# Edits to a minibinder against a DUF1488 protein

The target is a bacterial DUF1488 domain-containing protein.

Target sequence: MNQAIIFTDREEWDPIRHGVVCMAQVNGFQIYCCVAAQTLSDRYGSAAEPEQYIALFRQHRWDLEDELEQAILDEAFEDDGWVVI

Starting binder sequence: MSLAGLRVRLAEFQEQRRILLIDLDIARREFEAVERMRIAAGGSGEAPALRELEGEKNANQNRALARAYKVTNRIFDTEREIEELEERLARNQ

Predicted structure:
């Protein structure tokens, strides 16, 4: 039985992590994910405000979620159990 | 590895998963309890300390979840190895 990774359609800015956070569901597990603001800036252009980072995430959502999915499949968890790109 | 060795490995992973799922359930309940306390505290003077504790419990839950997810993948891997070996052995009869 193949597992499916399903991202929710809710994302938010996390000032402590300094990144855009979202969540994926995998086989009944809820995995928290973060795209660092630095990653967004490096790839898509400078931003300074949370709203700008959220907009970059939304604009590139499919590519970013594909990377997060691969990190989940690779079991690339941070020390606190989050997946961060 | 032999078929018998793979079956022992599978049983060991299954026992590890059983324990890890109990740990995950405990961590989830602890996080939810602190979350309820933080929400009930609203903007009171206790709210910053409760937010910090909530973060610690969230991290504990996420670590427990990552461990359970990893062992579940090892179980799937081992089951596939067993199936492949059983098919090979059946064909060589």
């Amino acid at each position: 039985m193949n597992q499916a990774i399903i991202f929710t359609d809710r994302e938010e800015w996390d000032p402590i992590r300094h990144g855009v956070v979202c969540m994926a569901q995998v086989n009944g597990f809820q995995i928290y994910c973060c795209v660092a603001a630095q990653t967004l800036s490096d790839r898509y252009g400078s931003a300074a405000e949370p709203e700008q980072y959220i907009a970059l995430f939304r604009q590139h959502r499919w590519d970013l979620e594909d990377e997060l999915e691969q990190a989940i499949l690779d079991e690339a968890f941070e020390d606190d159990g989050w997946v961060v790109i | 590895m032999s078929l018998a060795g793979l079956r022992v490995r599978l049983a060991e992973f299954q026992e590890q998963r059983r324990i890890l799922l109990i740990d995950l359930d405990i961590a989830r309940r602890e996080f939810e309890a602190v979350e309820r306390m933080r929400i009930a505290a609203g903007g009171s003077g206790e709210a910053p300390a409760l937010r910090e504790l909530e973060g610690e419990k969230n991290a504990n839950q996420n670590r427990a979840l990552a461990r359970a997810y990893k062992v579940t993948n090892r179980i799937f891997d081992t089951e596939r190895e067993i199936e492949e070996l059983e098919e090979r052995l059946a064909r060589n009869q």

All structures and binding outcomes here are computed, not measured.

## L21I

In the starting design, which is the initial reference, L21 on the binder's first helix grazes target F29. Replacing it with isoleucine leaves the ranking about level. I21 sits more fully against the aromatic ring, but exchanging one hydrophobic isomer for another apparently gains little. L21 stays.

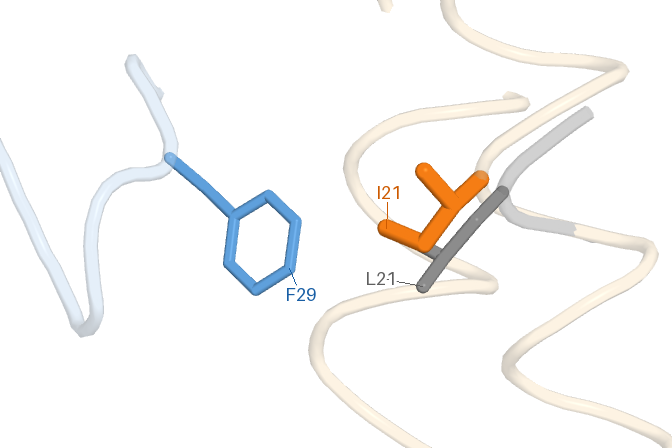
L21I beside target F29, with the old side chain in gray, the new one in orange and the target in blue. The close-ups each come from a single predicted structure, whose polar contacts are dashed; the text goes by what most predictions agree on, which may be fewer bonds.

## Q14E/R80D

Binder Q14, on the first helix, and R80, on the second, have no lasting contact with the target. Making both acidic is expected to enhance affinity, and this candidate becomes the reference. E14 still has no partner, while the binder's new D80 hydrogen-bonds to the backbone of target M1. That bond or the altered charge may help, but the two edits cannot be credited separately.

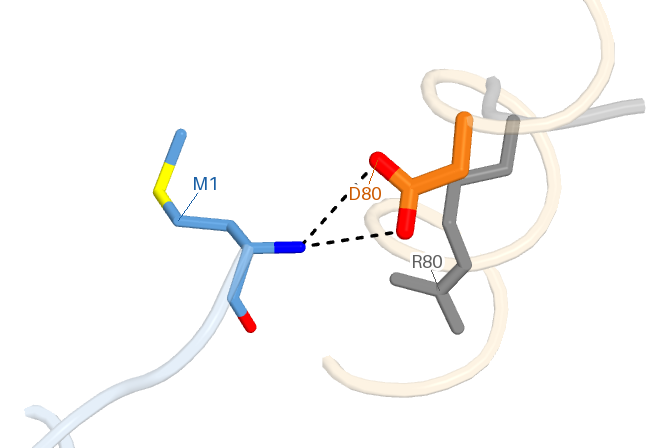
R80D beside target M1.

## N58F

Binder N58, on the second helix, only brushes target Y32 and W82. With phenylalanine here the candidate ranks better, and the edit is carried forward. F58 rests against both aromatic strand residues, although binder A59 draws away from target D80. A large nonpolar side chain probably covers this patch better than a small polar amide.

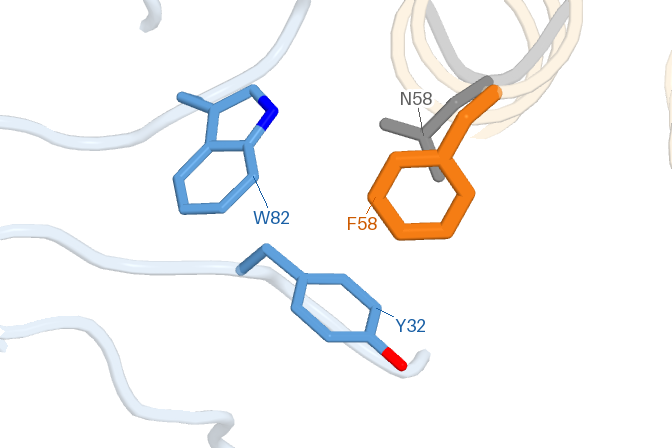
N58F with target Y32 and W82.

## A59N/A66L

On the binder's second helix, A59 lies just within reach of target D80, and A66 meets target F77. Enlarging both is expected to reduce affinity sharply, so the alanines remain. N59 and L66 contact those same partners. Binder K70 loses target F77, while binder F76 and D80 pick up target N27 and M1. The larger residues may crowd a close-fitting stretch of helix, though either could be responsible.

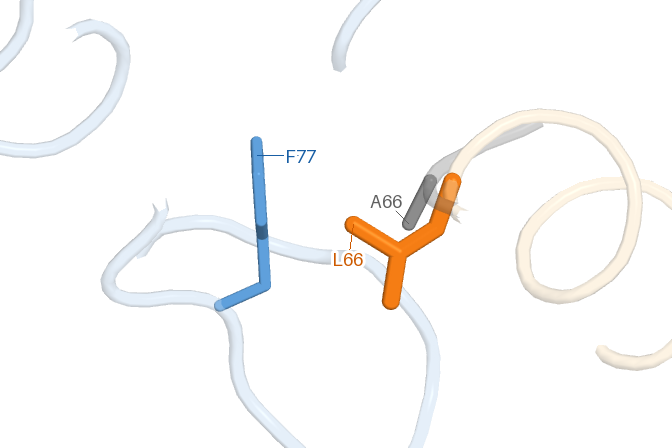
A66L beside target F77.

## N62Q/Y69A

Binder N62 touches target G81. Farther along the second helix, Y69 lies among target V26, F29, I72 and F77 and hydrogen-bonds to the I72 backbone. The double edit ranks worse and is dropped.

The binder adopts a different pose, in which Q62 contacts target F77 and G81 and hydrogen-bonds to the Q30 backbone, while A69 meets only target I5. Losing the tyrosine's ring and hydroxyl is a plausible cause, although N62Q may contribute.

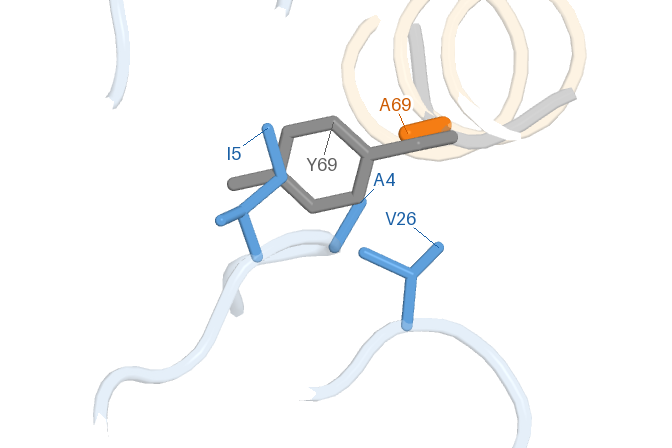
Y69A with target A4, I5 and V26, the old binder overlaid on the new pose.

## F58V

In the reference, binder F58 spans target Y32 and W82. The valine candidate ranks far worse, and F58 is kept. V58 only skims W82, and binder T72 loses its contact with target F29. Valine is hydrophobic but seems too short to reach across the aromatic pair.

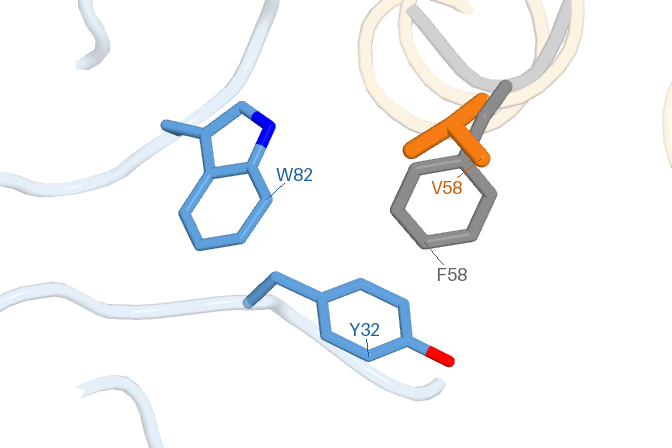
F58V with target Y32 and W82.

## R74N

Binder R74, on the second helix, forms a salt bridge with E75 in a target loop. Asparagine at this position is expected to reduce affinity and is not adopted. Short and neutral, N74 makes no sustained target contact. The missing charge pair could explain the result, but one replacement cannot separate the cost of losing arginine from that of introducing asparagine.

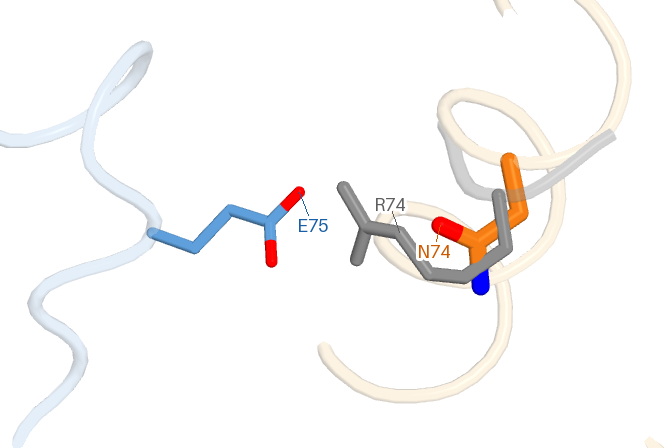
R74N beside target E75.

## F76L

Late in the second helix, binder F76 makes glancing contact with target Q3 and N27. Leucine ranks about the same, leaving the reference unchanged. L76 leans against target M1 instead, which suggests that this position can trade one modest contact for another.

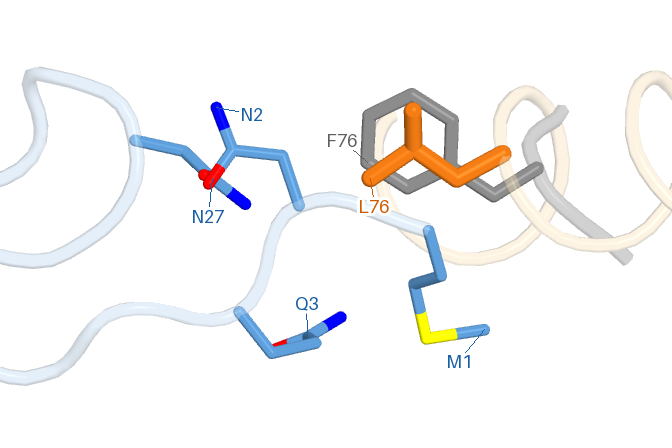
F76L with target M1, N2, Q3 and N27.

## N62V/Y69M

This candidate replaces binder N62, next to target G81, and binder Y69, which engages target V26, F29, I72 and F77. It is expected to reduce affinity greatly and is set aside.

The pose shifts. V62 contacts target F77 and G81, but M69 keeps only I72, without the hydrogen bond. Binder L24 gains target F29, while F58 loses target W82 and R63 loses target D79 and D80. A flexible methionine may fail to position the helix as tyrosine does, but its effect is entangled with that of V62.

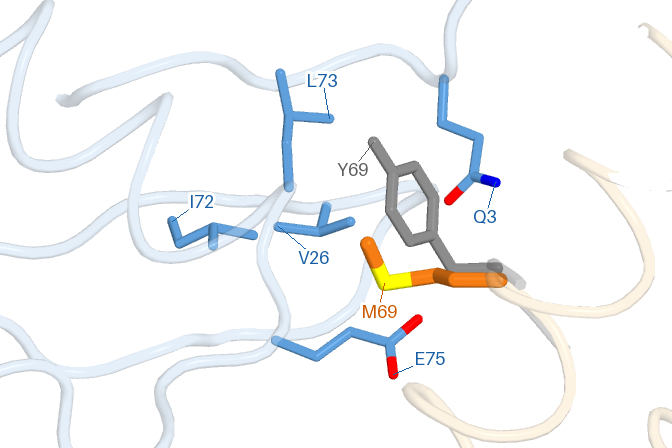
Y69M with target Q3, V26, I72, L73 and E75, the old binder overlaid on the new pose.

## F58Y

This edit adds a hydroxyl to the binder ring that lies against target Y32 and W82. The candidate ranks far worse, so phenylalanine stays. Y58 keeps W82 but loses Y32, and binder L65 parts from target Q30. The site may have no room or suitable partner for the polar tip, forcing the ring to sit differently.

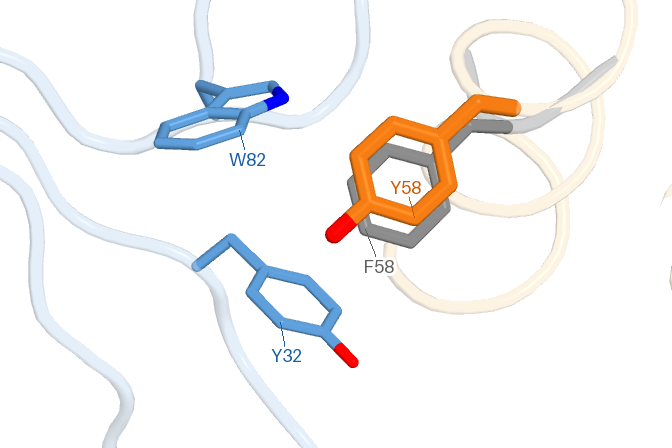
F58Y with target Y32 and W82.

## F58I

Isoleucine now replaces binder F58 opposite target Y32 and W82. Predicted affinity is about unchanged, and the reference keeps F58.

I58 reaches both aromatics. Binder N62 gains target I31 and a hydrogen bond to the Y32 backbone, and L24 gains target F29. Meanwhile, binder R63, L65 and A68 lose target D79, Q30 and F29, respectively. A ring thus appears optional, provided the side chain is nonpolar and reaches both partners.

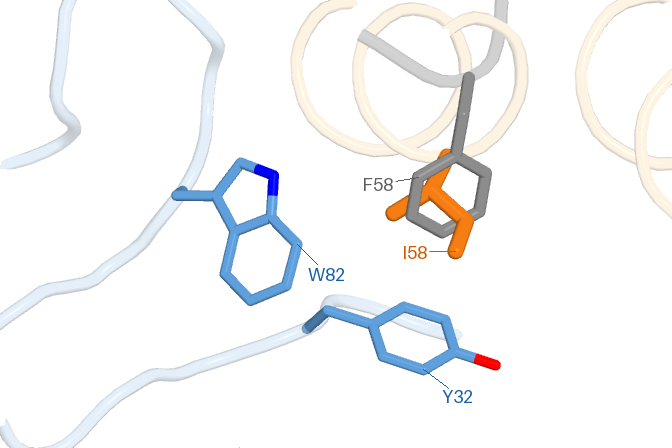
F58I with target Y32 and W82.

## Y69N/F76S

Two binder aromatics become small and polar: Y69, set among target V26, F29, I72 and F77, and F76, lightly touching target Q3 and N27. The pair ranks worse and is not carried forward.

In a shifted pose, N69 contacts target V26 and hydrogen-bonds to the Q3 backbone, while S76 grazes target N2. Binder L24 and R28 gain target F29, F58 trades target W82 for G81, and N62 and R63 lose target G81 and D79. The movement again suggests that Y69 anchors the binder, although F76S may share the blame.

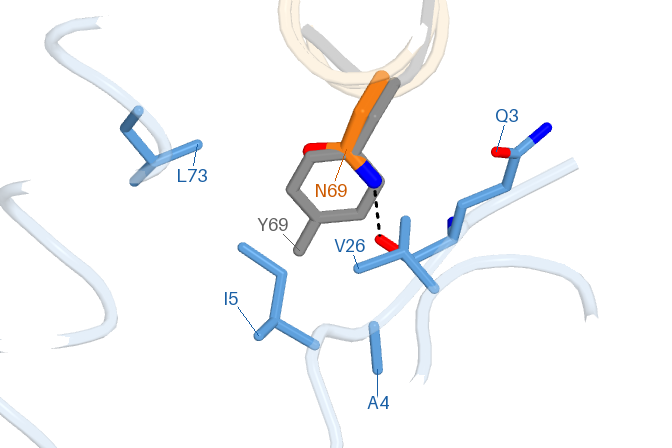
Y69N with target Q3, A4, I5, V26 and L73, the old binder overlaid on the new pose.

## A59Y

Binder A59 scarcely reaches target D80. A tyrosine here is expected to reduce affinity substantially, and alanine is retained. Y59 lies against target D79 and D80, while binder R63 loses both. The bulky ring probably displaces a positively charged neighbor that is better suited to this acidic loop.

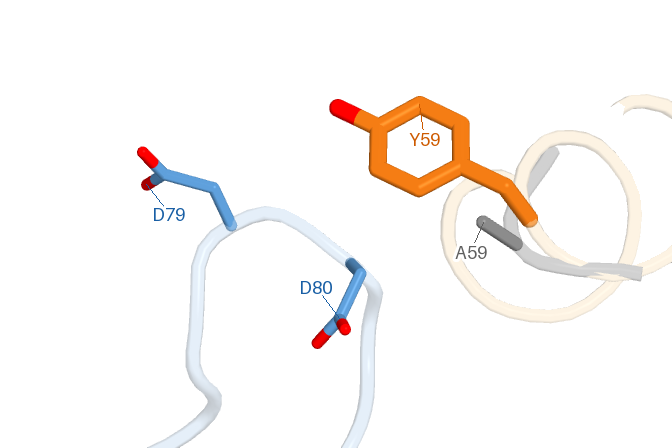
A59Y with target D79 and D80.

## R63D

This edit reverses the charge of binder R63, which runs alongside target D79 and D80. The candidate ranks worse, so R63 remains. D63 makes only marginal contact with target D79, D80 and G81, though binder A59 now meets target D80. Shorter reach and repulsion between carboxylates are the likely causes.

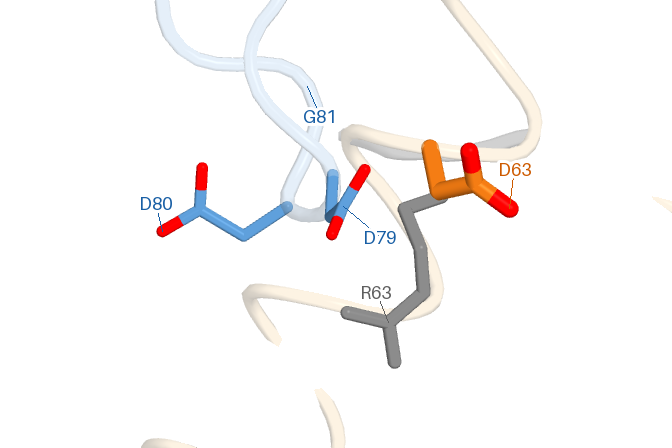
R63D with target D79, D80 and G81.

## L65V

Midway along the second helix, binder L65 contacts target F29 and Q30. Trimming it to valine is expected to enhance affinity, and the candidate becomes the new reference. V65 keeps only F29, but binder L21 and L24 now also settle against that ring. The smaller side chain may let the first helix close in on it.

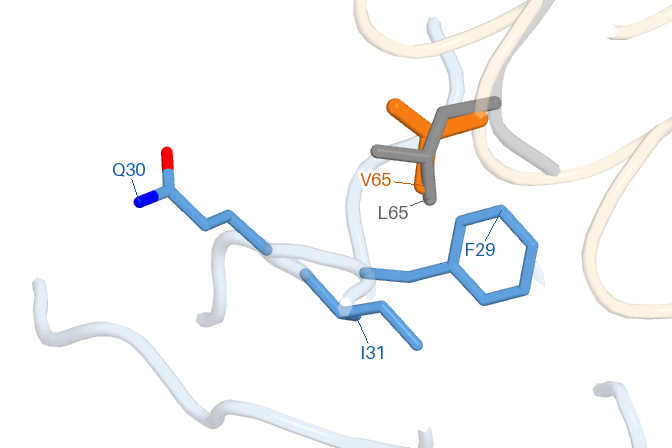
L65V with target F29, Q30 and I31.

## G45P/E46D

Binder G45, in the connecting loop, and E46, at the start of the second helix, have no stable target partners. The candidate ranks level with the reference, and neither edit is kept. The new residues make no lasting contacts either, so any stiffening by proline seems to matter little to the interface.

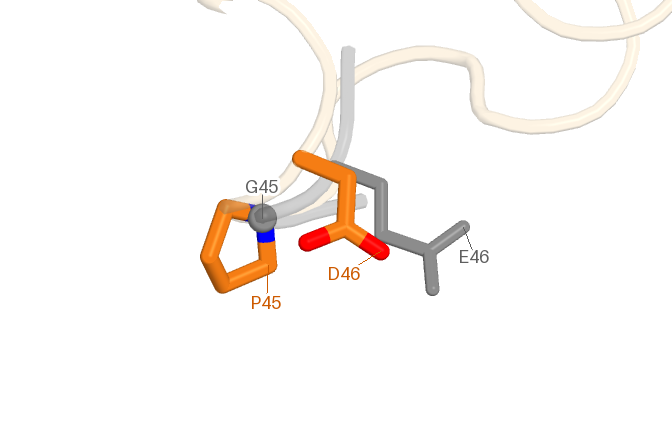
G45P/E46D, with no target residue near enough to show.

## R74L

Leucine replaces binder R74, the salt-bridge partner of target E75. The ranking is about the same, and R74 stays. L74 has no steady target contact, so losing the bridge cannot by itself explain the R74N result. Leucine favors helices more than asparagine does, which may compensate, although the reference has also acquired V65 since that comparison.

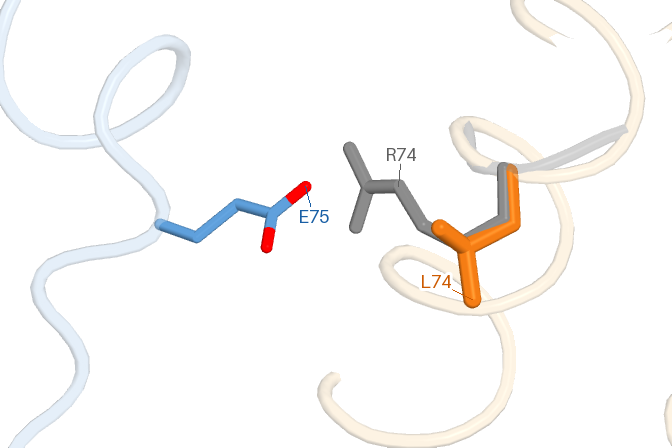
R74L beside target E75.

## V8A

Binder V8, early in the first helix, makes no persistent contact with the target. Alanine is expected to leave affinity essentially unchanged, and V8 is retained. A8 also lies outside the interface, which probably explains the tolerance.

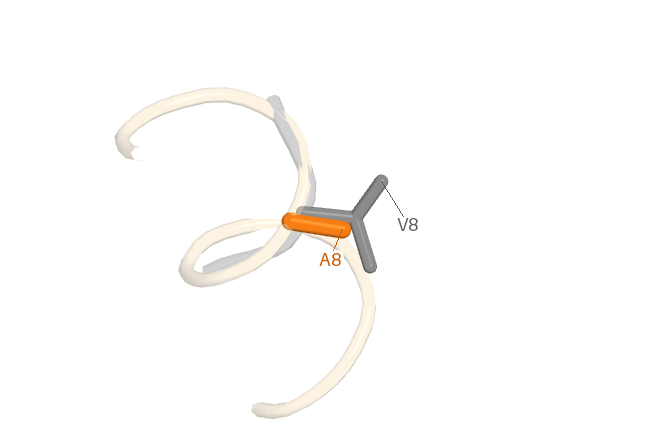
V8A, with no target residue near enough to show.

## Q14E/N58F/L65V/R80D

The best design overall is the reference established by L65V, carrying Q14E/N58F/L65V/R80D. It ranks far better than the start, and its interface is predicted with confidence.

Final binder sequence: MSLAGLRVRLAEFEEQRRILLIDLDIARREFEAVERMRIAAGGSGEAPALRELEGEKFANQNRAVARAYKVTNRIFDTEDEIEELEERLARNQ

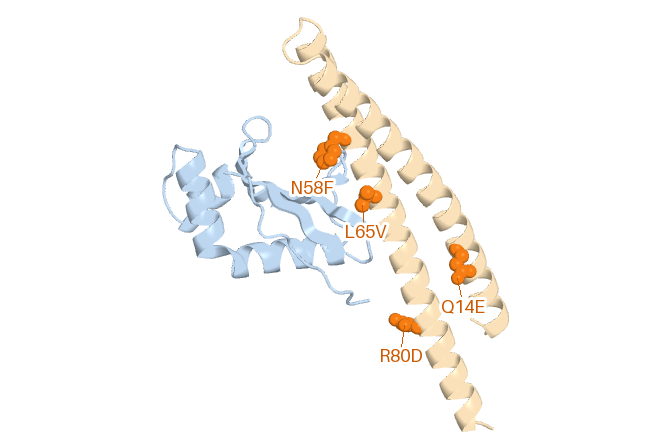
The whole final complex, with the target in pale blue, the binder in pale orange and side chains that differ from the start as orange spheres.

## What the predictions favor

The predictions favor an interface carried mainly by the binder's second helix. Position 58 needs a nonpolar side chain that spans target Y32 and W82: phenylalanine or isoleucine, rather than asparagine, valine or tyrosine. Valine is preferred to leucine at 65, where it joins binder L21, L24, A68 and T72 around target F29. Binder Y69 contacts target V26, F29, I31, I72 and F77 and hydrogen-bonds to the I72 backbone. Every candidate lacking it changes pose and ranks lower, though each carries a second edit.

Beside target D79 and D80, the models favor arginine at binder position 63 and a small residue at 59, so an acid at 63 or a bulky ring at 59 is best avoided. Keeping binder N62 and A66 is prudent, but rests only on paired edits. Position 74 accepts arginine or leucine, whereas asparagine ranks worse. The acidic pair Q14E/R80D is favored for uncertain reasons, since the bond to target M1 does not persist in the final model. The edits tried at binder positions 8, 21, 45, 46 and 76 make little difference to predicted affinity.